Researcher: The target is a bacterial DUF3127 domain-containing protein.

Target sequence: MSLEINGKVVEVMQPVSGNGRNGTWTKQEFVIETQGQYPKKVCFTSWGDRTDVVKNLSPGQDVTVSFDPESREYNGRWYTDLKAWKIEQGGGGRGPMDNPGAAAGEDLPSYELPSGGDAGTDDLPF

Starting minibinder: SPPYMDVTIEVVAKDGEPYTATMRVNRYTETPEEIIDRMSRALRPHGVDPEEVRRRVLRFLREN

Predicted complex (target, then binder):
């Protein structure tokens, strides 16, 4: 399944890198804000060579982000990353193909992720 | 903007595997808690305990 969200870049975080079992790793996060009546902030993660695109993003820039959700278990809890794999400059919630409800709508399907906790919360809207 | 510094830590994941992590931070605008949070999120997919990250970051900051 291919997921896309349109928005305006709010923050580009400094990368984190290091070494582990499989060699060098690099992670860089960035945040966009969706447009519309109920703007939402969405934090994406990029890994490895894909951080080369992220480092060139600037706050205020309009983007369309293609991503895959991926979860990993740690200490009995599941954590989800929104892993960006394509970032296109421009886009603004219009065009021949829209993600219905994702960039411009007031409701996302199912639920919104709450801020504050990464485990054990009952704040999910379903 | 003021000078940056690199925070580097060595940690061990729950499976015993060693990891290093380095993050460039702005020493004037980022608090220790913000640094710990960002580093912990980066290391969590590798199976590293957030408390281990906290201890290592605080030690680094005391020594540098």
């Amino acid at each position: 399944m291919s997921l896309e969200i349109n928005g305006k870049v709010v923050e580009v975080m400094q990368p984190v890198s290091g070494n582990g079992r499989n060699g060098t790793w690099t992670k860089q996060e960035f945040v966009i804000e969706t447009q519309g009546q109920y703007p939402k902030k969405v934090c994406f993660t990029s890994w490895g060579d894909r951080t080369d695109v992220v480092k060139n993003l600037s706050p205020g820039q309009d983007v369309t982000v293609s991503f895959d959700p991926e979860s990993r278990e740690y200490n009995g809890r599941w954590y989800t990353d929104l892993k960006a794999w394509k970032i296109e400059q421009g886009g603004g919630g219009r065009g021949p193909m829209d993600n219905p409800g994702a960039a411009a709508g007031e409701d996302l399907p199912s639920y919104e992720l709450p801020s504050g906790g990464d485990a054990g919360t009952d704040d999910l809207p379903f | 903007s003021p000078p940056y510094m690199d925070v580097t830590i060595e940690v061990v994941a729950k499976d015993g595997e060693p990891y290093t992590a380095t993050m460039r931070v702005n020493r004037y605008t980022e608090t220790p808690e913000e640094i710990i949070d960002r580093m912990s999120r980066a290391l969590r997919p590798h199976g590293v305990d957030p408390e281990e990250v906290r201890r290592r970051v605080l030690r680094f900051l005391r020594e540098n």

Modeller: All structures and binding effects here are computed, not measured.

Researcher: The first variant makes two changes to the binder, E17->R and A42->R. E17 forms a salt bridge with target R21, and helix residue A42 rests against target V16 and W25. What happens?

Modeller: It is predicted to bind much more weakly, and no reliable complex emerges. R17 would face a like charge, and R42 probably overfills a space suited to a methyl group. Either could be responsible.

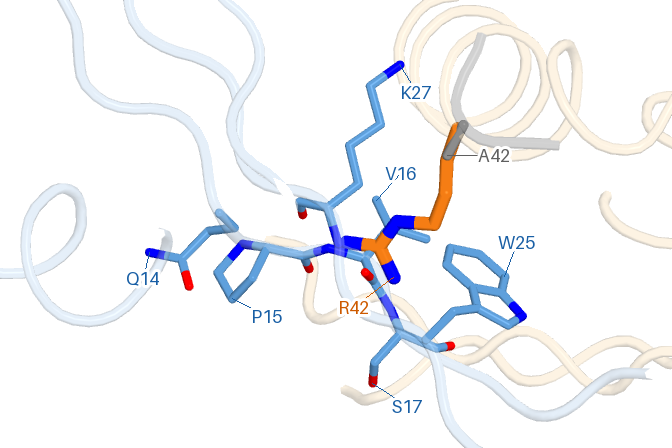
A42->R, overlaid on the earlier pose near target V16, W25 and K27, with the old side chain gray, the new one orange and target residues blue. Dashes in these pictures mark polar contacts in a single prediction; the text follows the consensus of the predictions, so the two can differ.

Researcher: What about D15->E with R44->Q? The binder's loop residue D15 also pairs with target R21, while R44 lies against target Y74 and Y79.

Modeller: That comes out behind in the prediction, with an uncertain placement. Glutamate keeps the charge but shifts its reach, and glutamine lacks arginine's flat, positive group, which suits aromatic rings. The starting design remains the reference.

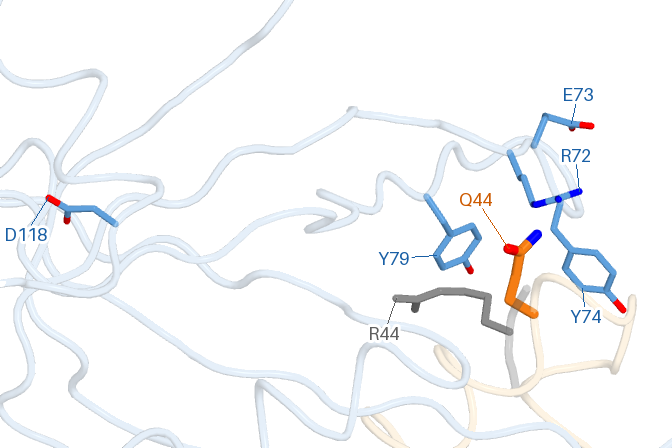
R44->Q with target R72, Y74 and Y79.

Researcher: And D15->A with G47->A? Besides the acid facing target R21, this alters a binder loop glycine that only grazes target Y74.

Modeller: The pair underperforms badly in silico and yields no dependable pose. Alanine cannot form the salt bridge, and the loop may need backbone angles that favor glycine.

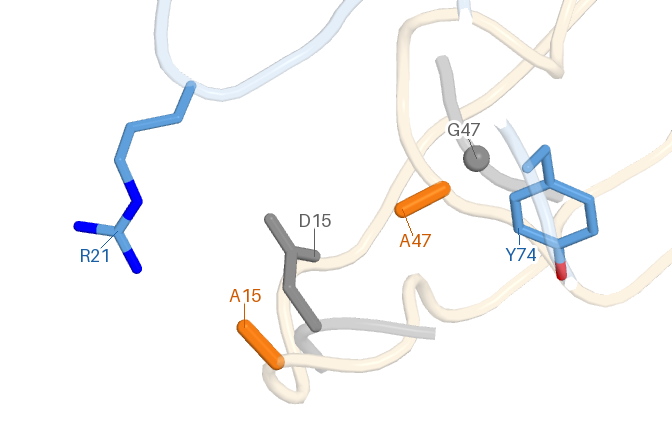
G47->A and D15->A with target R21 and Y74.

Researcher: What does P18->E do alone? This proline, in the binder's second strand, brushes target N19 and G20.

Modeller: Predicted binding is essentially unchanged. Glutamate makes the same glancing contact, so this side chain seems to matter little. The change is not kept.

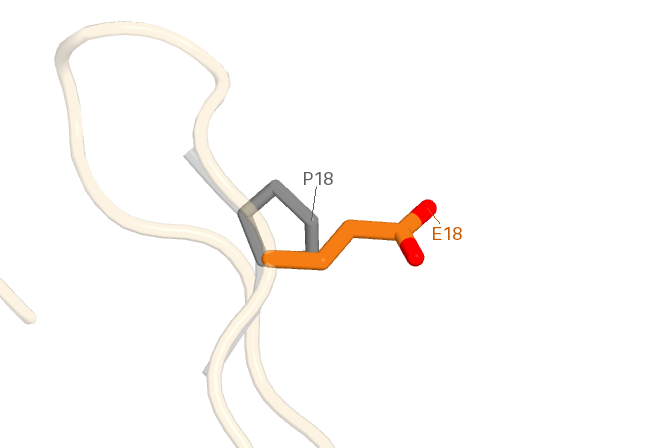
P18->E, with no target residue near enough to draw.

Researcher: Suppose the binder takes D15->N and G47->T, again beside target R21 and Y74, respectively?

Modeller: They are predicted to impair binding severely, leaving no trustworthy pose. Asparagine keeps aspartate's shape without its charge, and branched threonine may strain a glycine turn. The two effects cannot be separated.

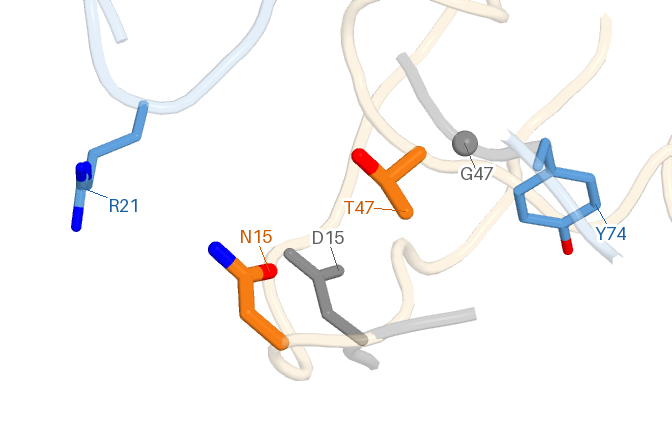
G47->T and D15->N with target R21 and Y74.

Researcher: How about E30->T, in a binder loop with no steady hold on the target?

Modeller: This variant is predicted to bind more tightly and becomes the reference. T30 makes no lasting contact either. Elsewhere, binder R38 now rests on target M13, while binder P45 loses its packing and hydrogen bond with target R72. These shifts do not clearly explain the gain.

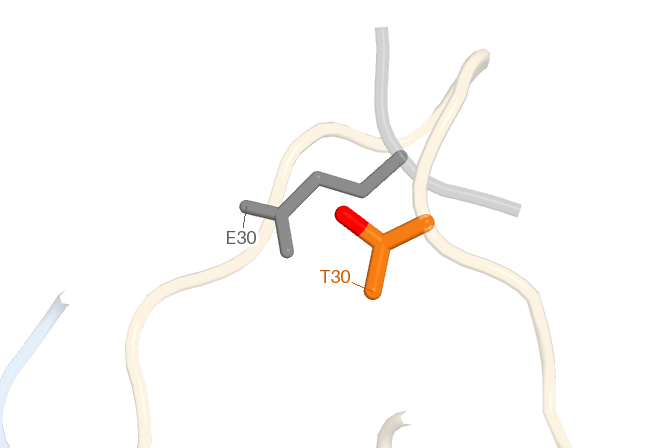
E30->T, with no target residue within drawing range.

Researcher: Next, A21->L with P50->S. The binder's strand residue A21 sits against target W25, and P50, in its second helix, against target Y74.

Modeller: It falls far behind in the prediction, with no credible docking. Leucine may crowd the paired strands, while serine gives up proline's rigidity and its nonpolar contact with the tyrosine.

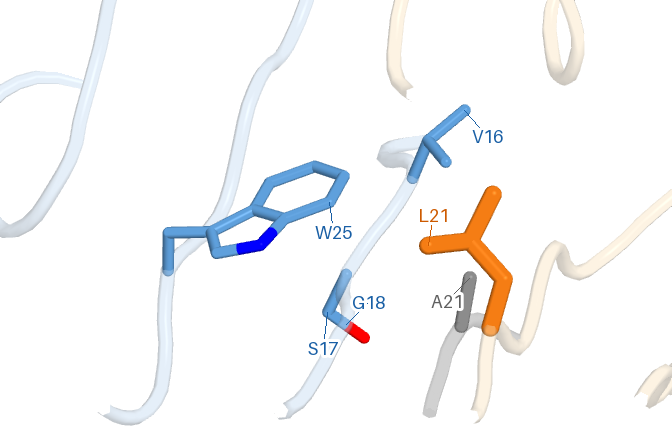
A21->L with target V16, S17, G18 and W25.

Researcher: What of E34->T and R38->L in the binder's first helix? E34 has no steady partner. R38 packs against target M13, hydrogen-bonds to the backbone of target Q14 and pairs with target E29.

Modeller: Together they are predicted to improve binding, and both enter the reference. L38 keeps only the M13 contact, and T34 just reaches Q14. Binder T30 now hydrogen-bonds to Q14, binder M23 packs against it, and binder P45 regains contact with target R72. Binder R41 also no longer has its charge close to that of target K27. Leucine suits methionine, and the shorter side chains may let this region settle closer, though neither change earns the credit alone.

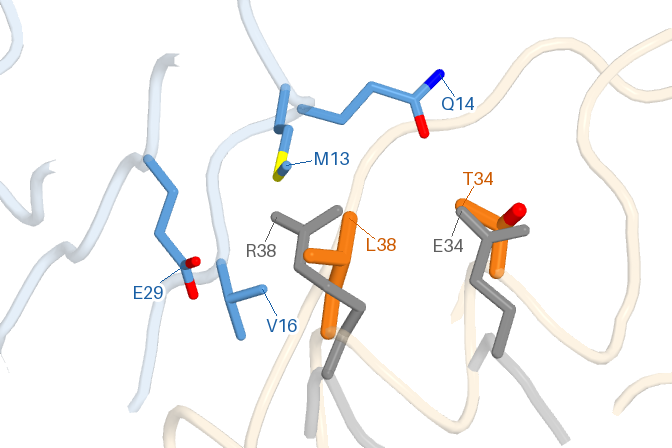
R38->L and E34->T with target M13, Q14, V16 and E29.

Researcher: Now M23->P with G47->Q. Binder M23 lies across target Q14 and V16, and G47 skims target Y74.

Modeller: Much weaker binding is predicted, without a well-defined complex. Proline lacks a backbone NH and tends to disrupt strands, here right beside binder T22, which pairs with target S17. Losing the glycine may add to that.

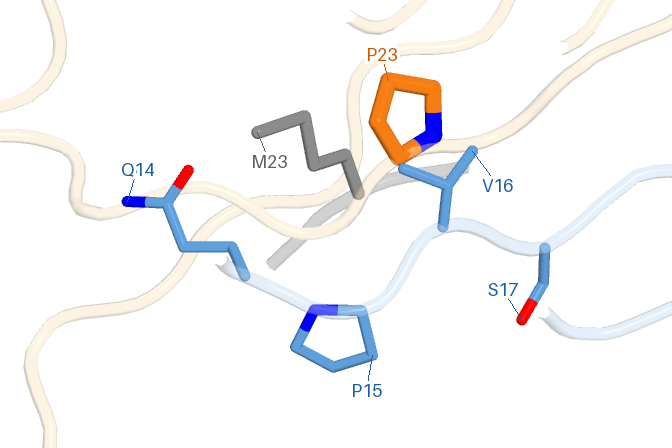
M23->P with target Q14, P15, V16 and S17.

Researcher: And R41->E with D49->L? Binder R41 forms a salt bridge with target E29 and a hydrogen bond from its backbone to target K27. The backbone of binder D49 bonds to target Y74.

Modeller: That variant underperforms by a wide margin in silico. E41 keeps the backbone bond but loses the salt bridge, and L49 hardly meets Y74. Placing an acid near E29 is plausibly costly, as is loosening the hold on the tyrosine.

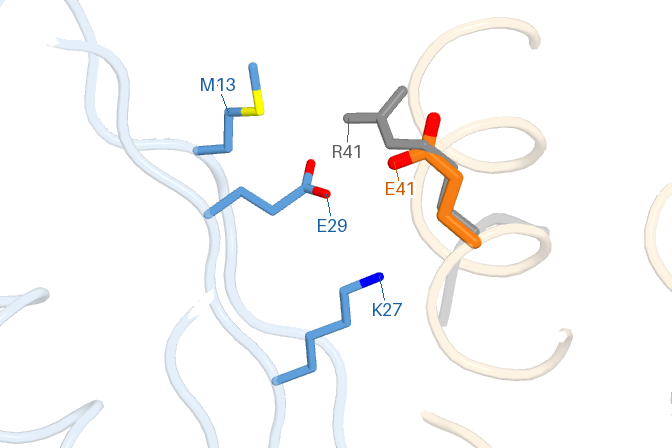
R41->E with target M13, K27 and E29.

Researcher: What about N26->Q with R41->K? Binder N26 has no regular target contact, and R41 is the partner of target K27 and E29.

Modeller: The prediction puts it far behind. Q26 stays out of contact, and K41 keeps the backbone bond but not the salt bridge, although binder M39 gains contact with target V16. Lysine may be a poorer match for E29 than the longer, forked arginine, but N26->Q could also contribute.

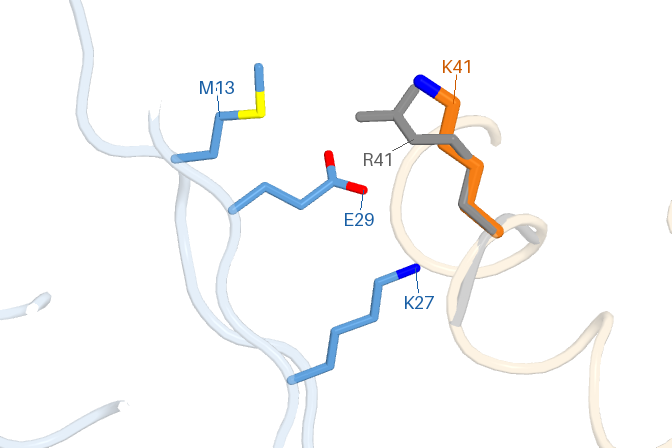
R41->K with target M13, K27 and E29.

Researcher: How do S40->E and V53->I fare? They sit in the binder's first and second helices, and neither consistently touches the target.

Modeller: They are predicted to impair binding greatly. Both remain off the interface, while binder H46 picks up target F126 and binder M23 loses target Q14. The contacts do not account for so large a drop.

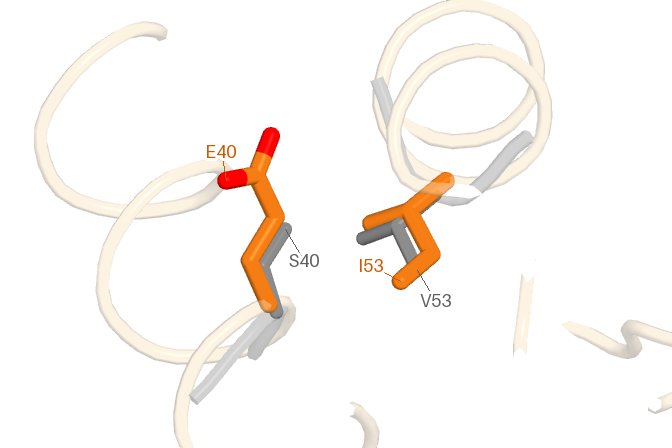
S40->E and V53->I, with no target residue near enough to show.

Researcher: Take R41->Y with A42->L. Binder R41 pairs with target E29, and A42 now nestles against target V16, W25 and K27.

Modeller: This is predicted to bind far more weakly, and its position on the target is unresolved. Tyrosine cannot supply the charge, and leucine probably holds the helix away from the target's strands.

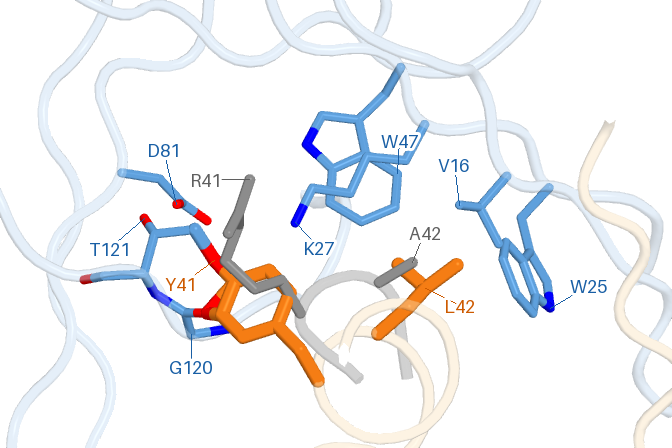
R41->Y and A42->L with target V16, W25, K27 and W47.

Researcher: And A42->L with R44->M, changing that same alanine and the binder arginine on target Y74 and Y79?

Modeller: It also comes out far behind in the prediction, with no convincing pose. Crowding at 42 would fit every larger residue tried there, though each had a companion change. Methionine also removes the positive charge beside the tyrosines.

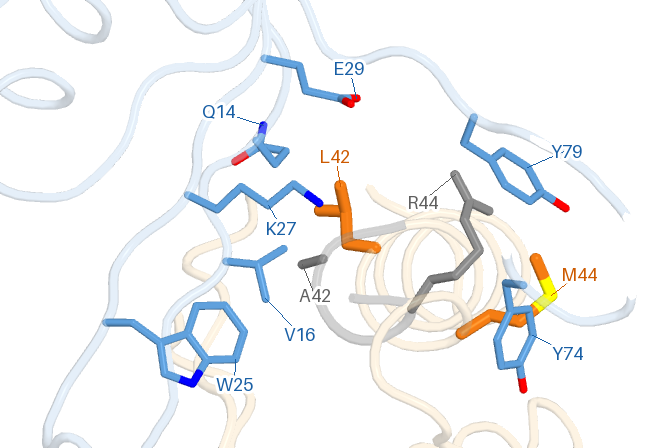
A42->L and R44->M with target V16, W25, K27, Y74 and Y79.

Researcher: What does M23->F do by itself, where the binder covers target Q14 and V16?

Modeller: It underperforms sharply in silico, and the binder finds no reliable seat. Here the loss belongs to one change. Flexible methionine probably fits this spot, or the binder's own packing, in a way that a rigid ring cannot.

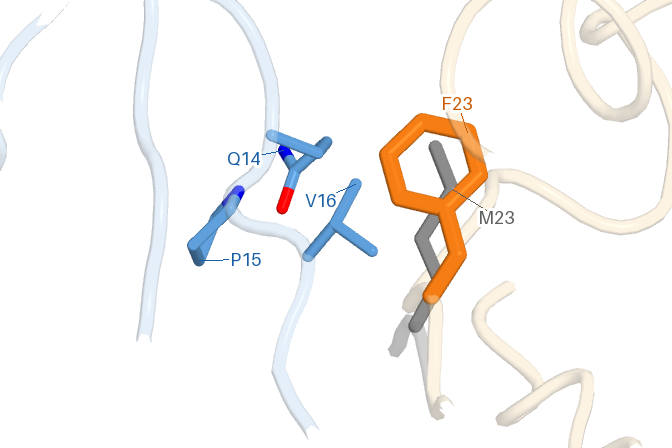
M23->F with target Q14, P15 and V16.

Researcher: Then A21->M with R44->Y? In this reference, binder A21 lightly contacts target V16, S17 and G18, and R44 leans on target Y74 and Y79.

Modeller: Predicted binding is much weaker, with no pose to trust. Like leucine, methionine may be too large at 21, and tyrosine may not reproduce arginine's fit against the rings.

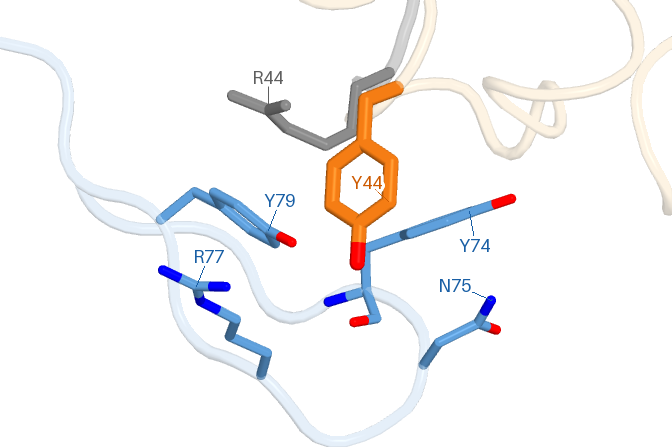
R44->Y, overlaid on the earlier pose, with target Y74, N75, R77 and Y79.

Researcher: What about P18->E with H46->F? Binder P18 grazes target N19 and G20, and H46, at the end of the first helix, rests on target W25.

Modeller: The pair comes out ahead in the prediction and becomes the reference. E18 still makes only slight contact. F46 keeps W25 and adds P125 and F126 at the target's C-terminus, while binder P45 trades target R72 for F126. Phenylalanine plausibly gathers these rings into a nonpolar cluster. Since P18->E alone was neutral in an earlier reference, H46->F is the likelier cause.

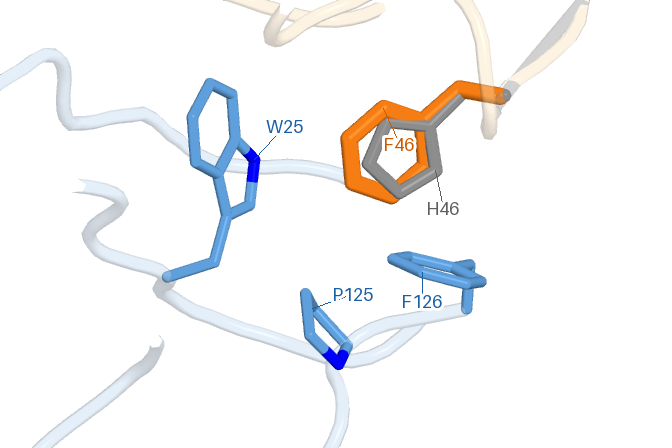
H46->F with target W25, P125 and F126.

Researcher: And K14->R with R41->K? Binder K14 lies on target Y74 and hydrogen-bonds to target N75, while R41 engages target K27 and E29.

Modeller: This is predicted to bind more weakly, so the reference stands. Both new residues preserve those contacts, including the salt bridge this time, but binder V48 loses its backbone bond to Y74. A missing salt bridge therefore cannot explain both lysine variants, and R14 may be disturbing the fit around Y74.

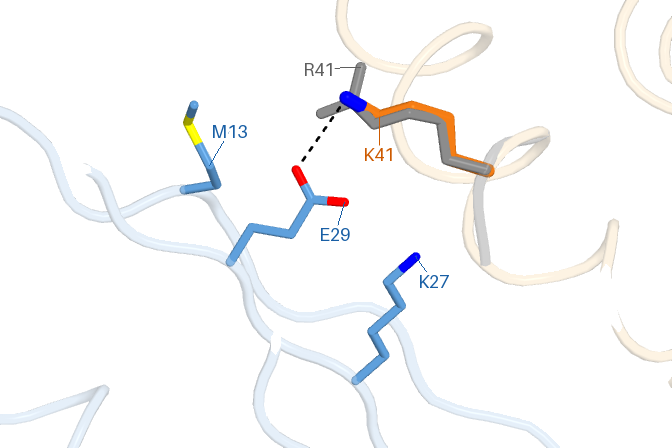
R41->K with target M13, K27 and E29.

Researcher: Which design is best overall?

Modeller: The one carrying P18->E, E30->T, E34->T, R38->L and H46->F. It is predicted to bind much more tightly than the start, with a confidently modelled interface.

Final sequence: SPPYMDVTIEVVAKDGEEYTATMRVNRYTTTPETIIDLMSRALRPFGVDPEEVRRRVLRFLREN

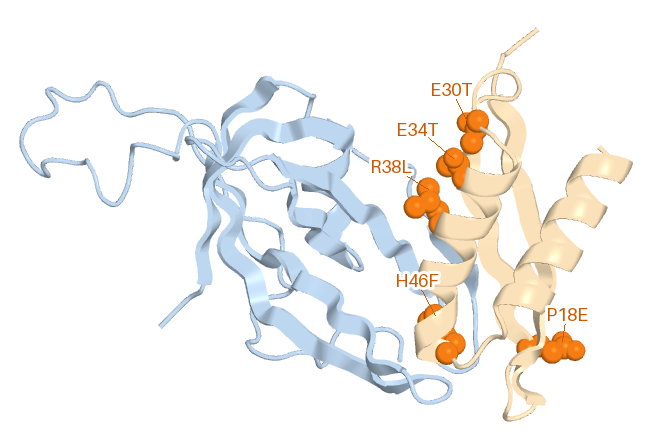
The final complex, with the target pale blue, the binder pale orange and side chains that differ from the start as orange spheres.

Researcher: What does this target want from a binder?

Modeller: The predictions favor a strand whose backbone pairs with the target's, through binder T20 to target N19 and binder T22 to target S17. They favor small residues at binder 21 and 42, near target V16 and W25, and flexible methionine at 23. Binder L38 suits target M13, alongside threonines at 30 and 34, and binder F46 suits target W25, P125 and F126.

Around this nonpolar center, the favored binder has an acid at 17 for target R21, arginine at 41 for target E29, and arginine at 44 for target Y74 and Y79. Binder K14, P50 and the backbone of 48 and 49 complete the hold on Y74.

The predictions argue against bulk at binder 21 and 42, proline or phenylalanine at 23, charge reversals at 17 and 41, and replacing D15, R41, R44 or G47. Most of these cautions come from paired changes, so they are less certain for any single position.